Scientist: The target is the PpiC domain of the chaperone SurA from Methylococcus capsulatus: DREYRLGHILIATPREASPDEVKKARERADRVVKELKAGLDFKDASIRYSDDPQALEGGDLGWRKLSEIPSHIAEVVGGMKDGEVSDPIRSPGGYHIVKMLA

The starting design is a 92-residue minibinder: MSFYEFVKELYNEILPLELEEVKEALKKAKKKAKKVGDDAEAFVARLERHYGYAMAEKDPEKREKRLEHIKLIIKLALKDAKKEYDKEKANQ

How does it sit?

Colleague: All structures and binding effects here are model predictions, not experimental findings. The binder's third and fourth helices lie against the target's stretch from Ile47 to Leu56. On helix 3, Arg46, Arg49, His50 and Tyr53 gather around the target's Asp51. On helix 4, Arg66 and His69 hydrogen-bond to the target's backbone, while Leu76 and Asp80 meet its Arg48.

Scientist: How does binding shift, if at all, with Tyr53→Arg/His69→Phe?

Colleague: It is predicted to stay about level, so we keep the starting design. Arg53 retains tyrosine's hydrogen bond to the target's Asp51 backbone and its contact with Pro53, but leaves Asp52. Phe69 trades a hydrogen bond to the target's Ile47 backbone for packing against Ile47 and Ala55, still touching Leu56. Gains and losses elsewhere may also cancel.

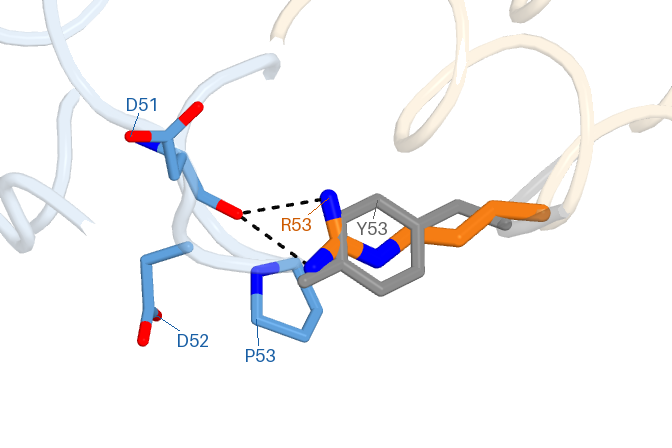
Tyr53→Arg beside the target's Asp51, Asp52 and Pro53, with the old side chain gray, the new one orange and target residues blue. These views use one predicted model apiece and draw its polar contacts as dashes; the text counts only contacts that most of the models share.

Scientist: What is the expected outcome of Arg49→Glu?

Colleague: Probably much weaker binding. Arg49 lies against the target's Ala12 and Asp51, whereas the variant has no reliable placement. A negative charge beside Asp51 is plausibly repelled.

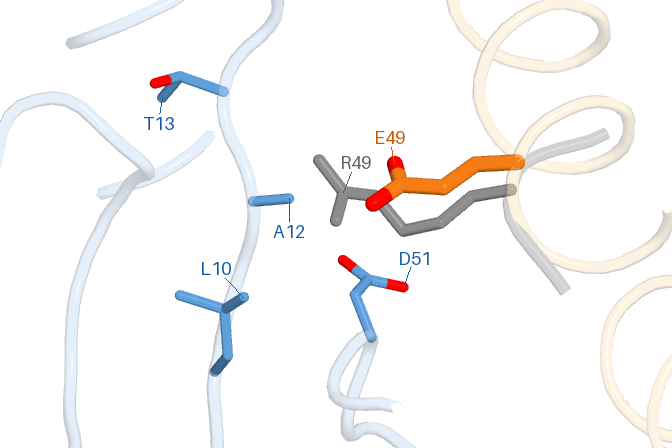
Arg49→Glu near the target's Ala12 and Asp51.

Scientist: Is Tyr53→Val better, worse or the same?

Colleague: Far worse, by prediction, with no convincing complex. Valine is probably too short to cover the target's Asp51, Asp52 and Pro53, and its side chain cannot hydrogen-bond.

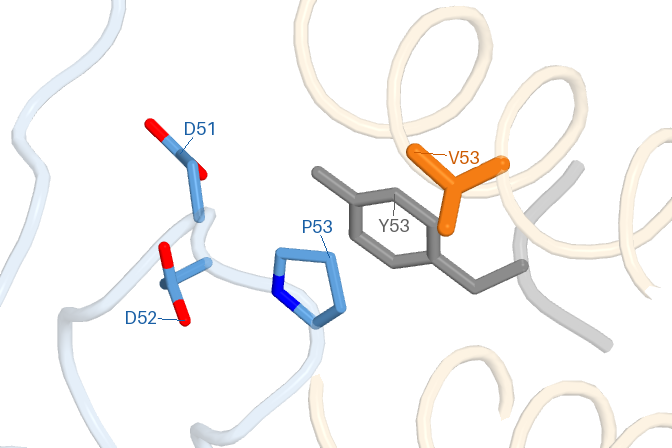
Tyr53→Val beside the target's Asp51, Asp52 and Pro53.

Scientist: Does Arg46→Leu/Lys65→Tyr shift binding?

Colleague: Predicted binding rises sharply, and this becomes the working design. Leu46 gives up arginine's backbone hydrogen bonds and salt bridge but still packs against the target's Tyr49 and Asp51. The binder's Arg49 now pairs with Asp51 instead, and its Asp39 and Ala42 engage the target's Arg31 and Arg28. Where Lys65 only grazed the target's Leu56, Tyr65 rests on it and hydrogen-bonds to Glu57. This trial cannot apportion the credit.

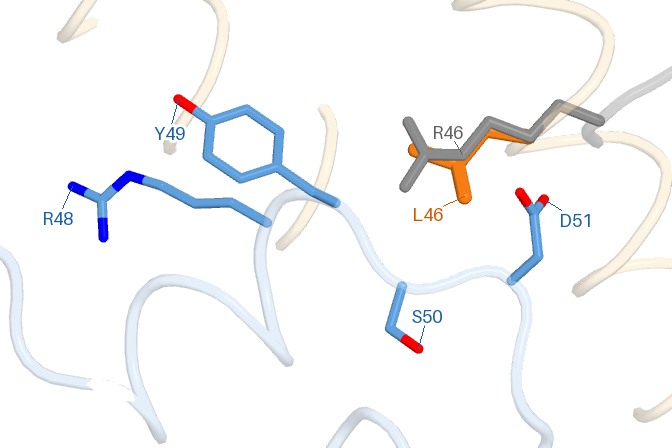
Arg46→Leu beside the target's Arg48, Tyr49, Ser50 and Asp51.

Scientist: What should we expect from Glu61→Lys/Glu68→Lys?

Colleague: Improved binding, the model says, so both replacements carry forward. Contacts don't explain it: neither helix 4 position touches the target consistently, before or after, and Tyr65 loses its hydrogen bond. Added positive charge may suit the target's acidic Asp51, Asp52 and Glu57 from a distance.

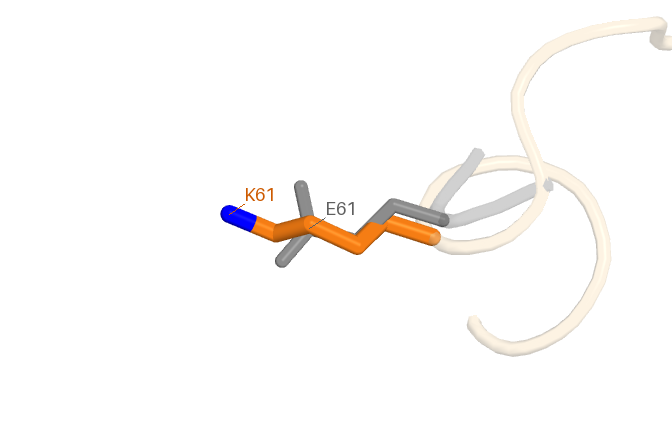
Glu61→Lys, with no target residue close enough to draw.

Scientist: How does Ala42→Phe/Tyr53→Arg compare with the working design?

Colleague: It is predicted to be far worse, with no dependable pose. Ala42 nestles against the target's Arg28, where a ring may not fit. Arg53 was tolerated earlier, which casts suspicion on Phe42, but that was in a different background.

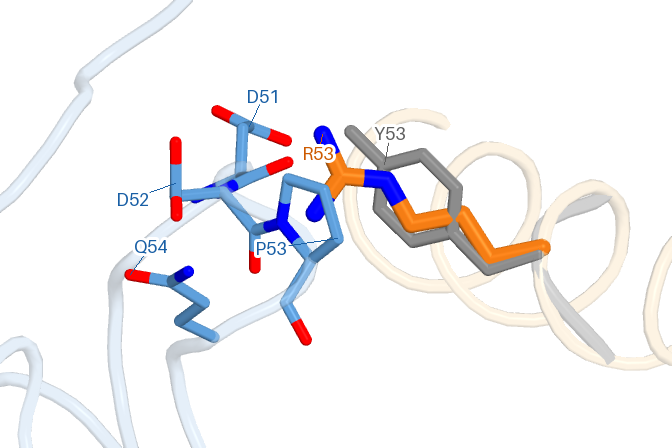
Tyr53→Arg laid onto the earlier design's pose, near the target's Asp51, Asp52 and Pro53.

Scientist: Which way does Tyr53→Lys move binding?

Colleague: Steeply downward in the prediction, and the binder finds no clear placement. Positive charge alone evidently isn't enough beside the target's Asp51 and Asp52. Tyrosine and arginine both end in flat, hydrogen-bonding groups, which may lie against Pro53 better than lysine's tip.

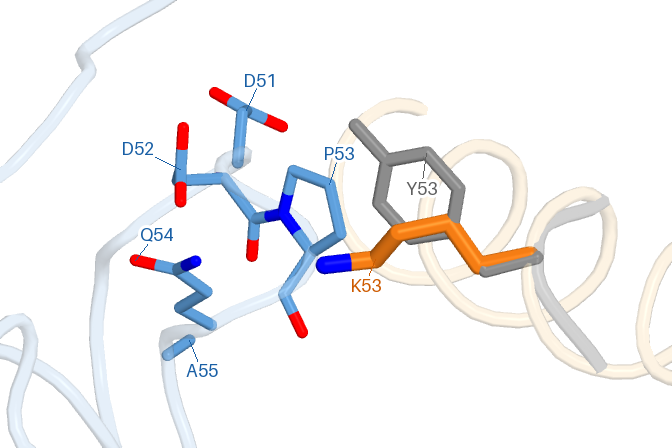
Tyr53→Lys laid onto the earlier design's pose, near the target's Asp51, Asp52 and Pro53.

Scientist: What is the likely result of Tyr53→Val/Tyr65→Met?

Colleague: Greatly diminished predicted binding, without a trustworthy complex. The rings that met the target's Pro53 and Leu56 are both gone. Val53 was already damaging alone, so we learn little about Met65.

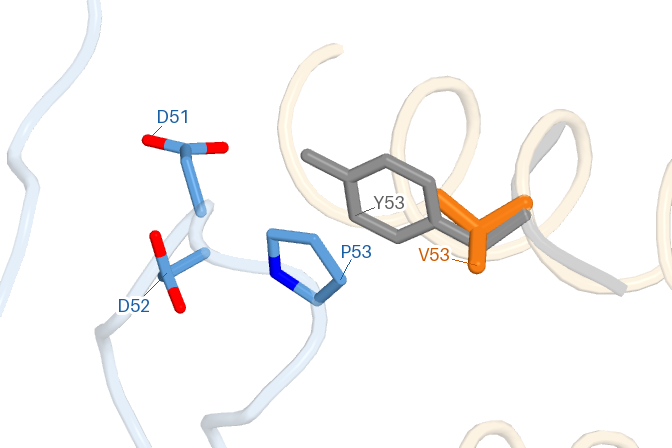
Tyr53→Val laid onto the earlier design's pose, near the target's Asp51, Asp52 and Pro53.

Scientist: Is Ala42→Leu/Leu46→Gln better, worse or the same?

Colleague: Far worse, as modelled, despite new contacts. Leu42 touches the target's Lys24 as well as Arg28. Gln46 keeps Tyr49, leaves Asp51, and hydrogen-bonds to Arg28 and the Arg48 backbone. Crowding at 42 or the cost of burying an amide at 46 could outweigh those additions.

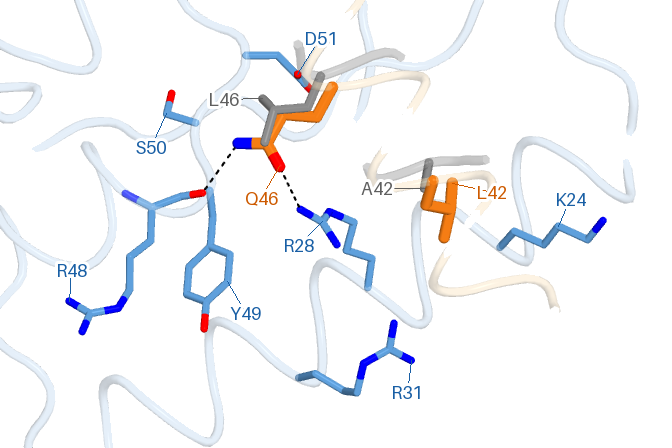
Leu46→Gln and Ala42→Leu near the target's Lys24, Arg28, Arg48, Tyr49 and Asp51.

Scientist: How does binding respond to Arg49→Thr/Arg66→Phe?

Colleague: The prediction drops a long way. Neither new residue holds a steady contact, so the salt bridge to the target's Asp51 and the hydrogen bond to its Pro53 backbone disappear. Threonine probably lacks the reach, and phenylalanine's ring cannot replace arginine as a donor.

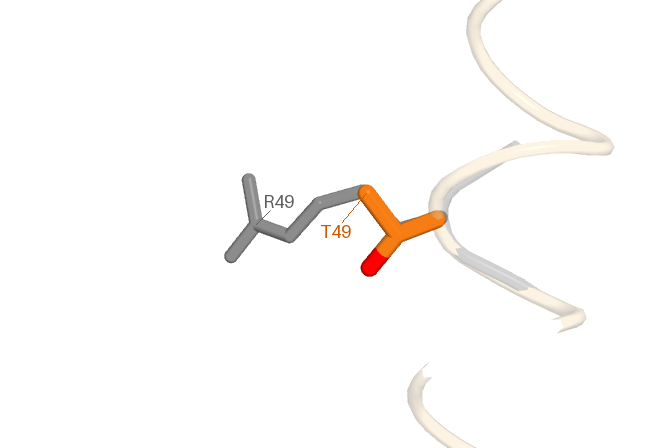
Arg49→Thr with the old binder laid onto the new pose and no target residue close enough to draw.

Scientist: What outcome is expected for Leu46→Ile/Asp80→Pro?

Colleague: Probably much poorer binding. Ile46 keeps the target's Tyr49 but loses Asp51. Pro80 touches the target's Arg48 without aspartate's salt bridge, and may distort helix 4. The binder's Asp38 and Ala42 also let go of Lys24 and Arg28. Either replacement could be responsible.

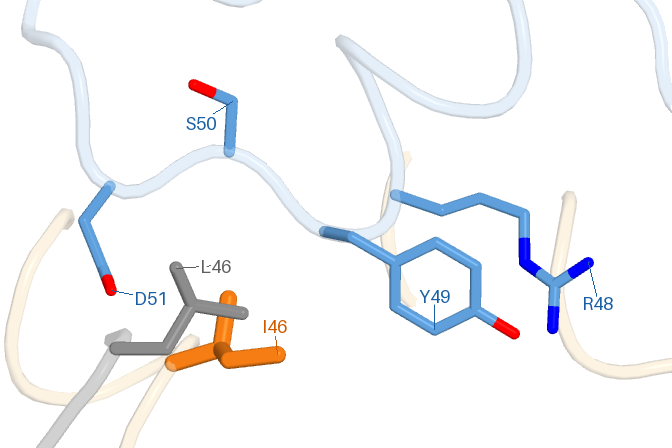
Leu46→Ile beside the target's Arg48, Tyr49, Ser50 and Asp51.

Scientist: Where does Ala42→Gly/Arg49→Pro stand against the working design?

Colleague: Far below it in predicted binding, with the pose unresolved. The methyl group against the target's Arg28 and the charge facing Asp51 are both removed. Glycine and proline also tend to destabilize helices, so helix 3 itself may suffer.

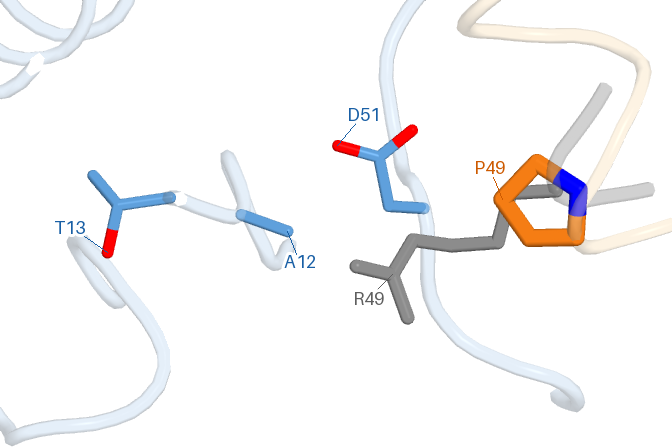
Arg49→Pro near the target's Ala12, Thr13 and Asp51.

Scientist: Is there a shift with His50→Asn/Leu76→Arg?

Colleague: A large downward one is predicted, and no credible pose emerges. The shorter asparagine may miss the hydrogen bond that His50 makes to the target's Ser50 backbone. Leu76 packs against the target's Arg48, where another arginine could be repelled. We can't separate the two.

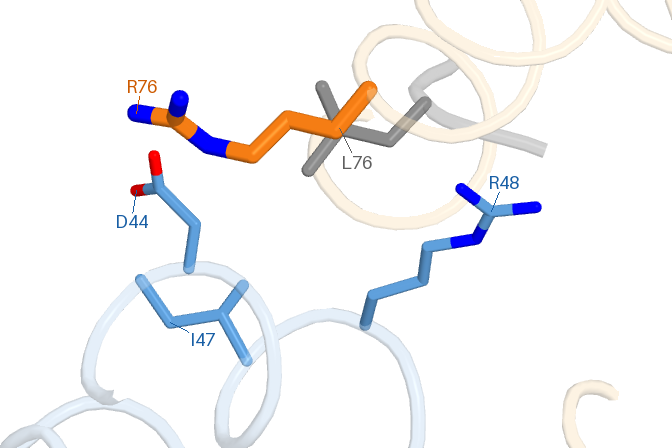
Leu76→Arg near the target's Asp44, Ile47 and Arg48.

Scientist: What do the predictions give for Tyr65→Lys?

Colleague: Improved binding is expected, making this the working design. The restored lysine keeps the packing on the target's Leu56 and adds a salt bridge to Glu57. Its hydrocarbon stem and charged tip seem to suit that pair. It made no such bridge in the starting design, so context matters. This also suggests that Leu46 drove the earlier gain, though it was never tried alone.

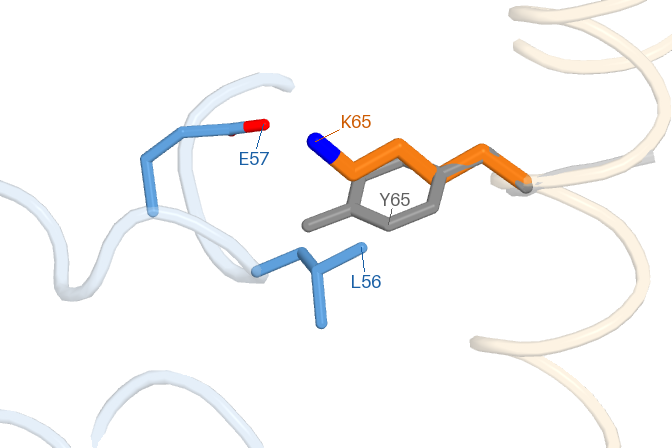
Tyr65→Lys beside the target's Leu56 and Glu57.

Scientist: Is Ala42→Lys better, worse or the same?

Colleague: Far worse, the model predicts, with no settled complex. A long, positive side chain replaces the methyl against the target's Arg28, with Lys24 and Arg31 nearby. Crowding and repulsion are both plausible, and the earlier phenylalanine and leucine variants are consistent with limited room.

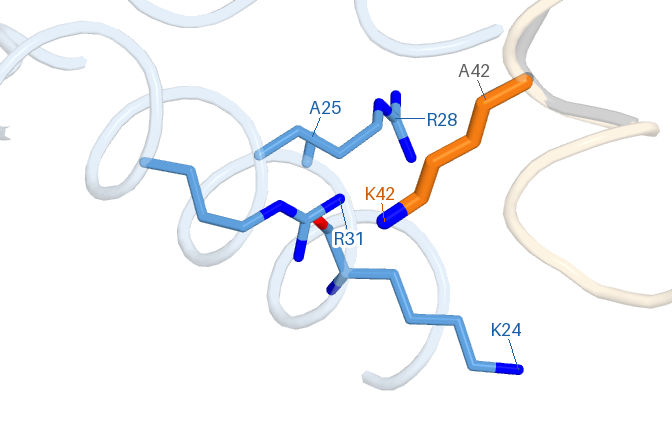
Ala42→Lys laid onto the earlier design's pose, near the target's Lys24, Arg28 and Arg31.

Scientist: How does His50→Glu/Leu72→Gly shift binding?

Colleague: Strongly downward, as computed, leaving the placement uncertain. Glu50 swaps the histidine bonded to the target's Ser50 backbone for a negative charge near Asp51 and Asp52. Gly72 removes the side chain resting on the target's Ile47 and may loosen helix 4. Either could account for the loss.

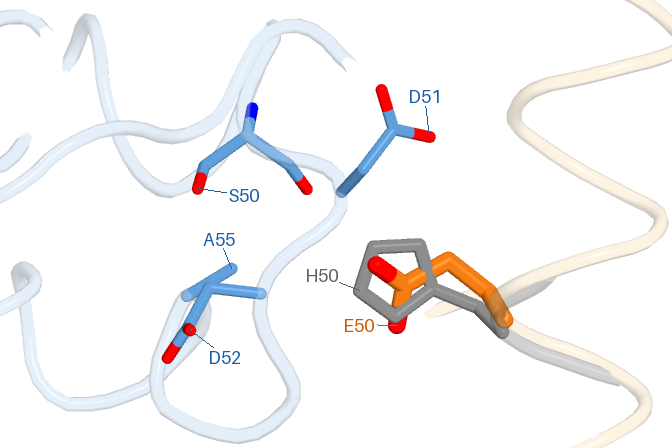
His50→Glu laid onto the earlier design's pose, near the target's Ser50, Asp51 and Asp52.

Scientist: Which design comes out best overall?

Colleague: The one carrying Arg46→Leu/Glu61→Lys/Glu68→Lys, with position 65 back to lysine. It has a confidently modelled interface and is predicted to bind far better than the start.

Its sequence is: MSFYEFVKELYNEILPLELEEVKEALKKAKKKAKKVGDDAEAFVALLERHYGYAMAEKDPKKREKRLKHIKLIIKLALKDAKKEYDKEKANQ

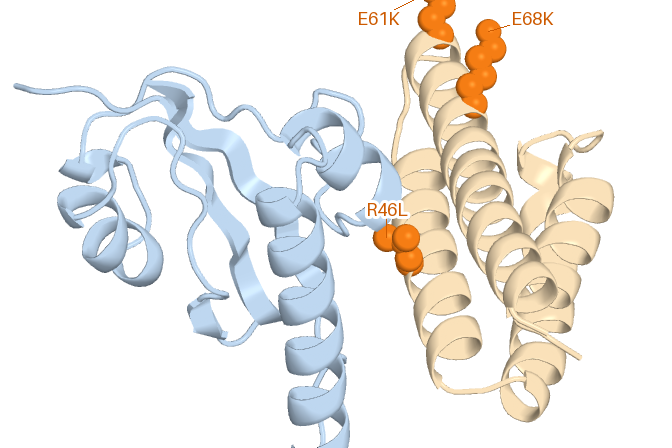
The whole final complex, with the target pale blue, the binder pale orange and side chains that differ from the start as orange spheres.

Scientist: So what does this target want from a binder?

Colleague: At the center, the predictions favor Arg49 paired with the target's Asp51, a long, flat-ended residue at 53, preferably tyrosine, against Asp52 and Pro53, and leucine at 46 against the target's Tyr49. The binder's His50, Arg66 and His69 supply hydrogen bonds to the target's backbone, while Leu72 and Leu76 cover its Ile47 and Arg48.

Around the edge, they favor complementary charges: the binder's Asp38, Asp39 and Asp80 opposite the target's Lys24, Arg31 and Arg48, and Lys65 opposite Glu57. Lysines at 61 and 68 help as a pair, without steady contact. Position 42 does best as a small alanine against the target's Arg28.

They disfavor glutamate at 49, valine or lysine at 53, and lysine at 42. Other bulky residues at 42, and glycine or proline in the contacting helices, also look unpromising, though that evidence comes only from paired replacements.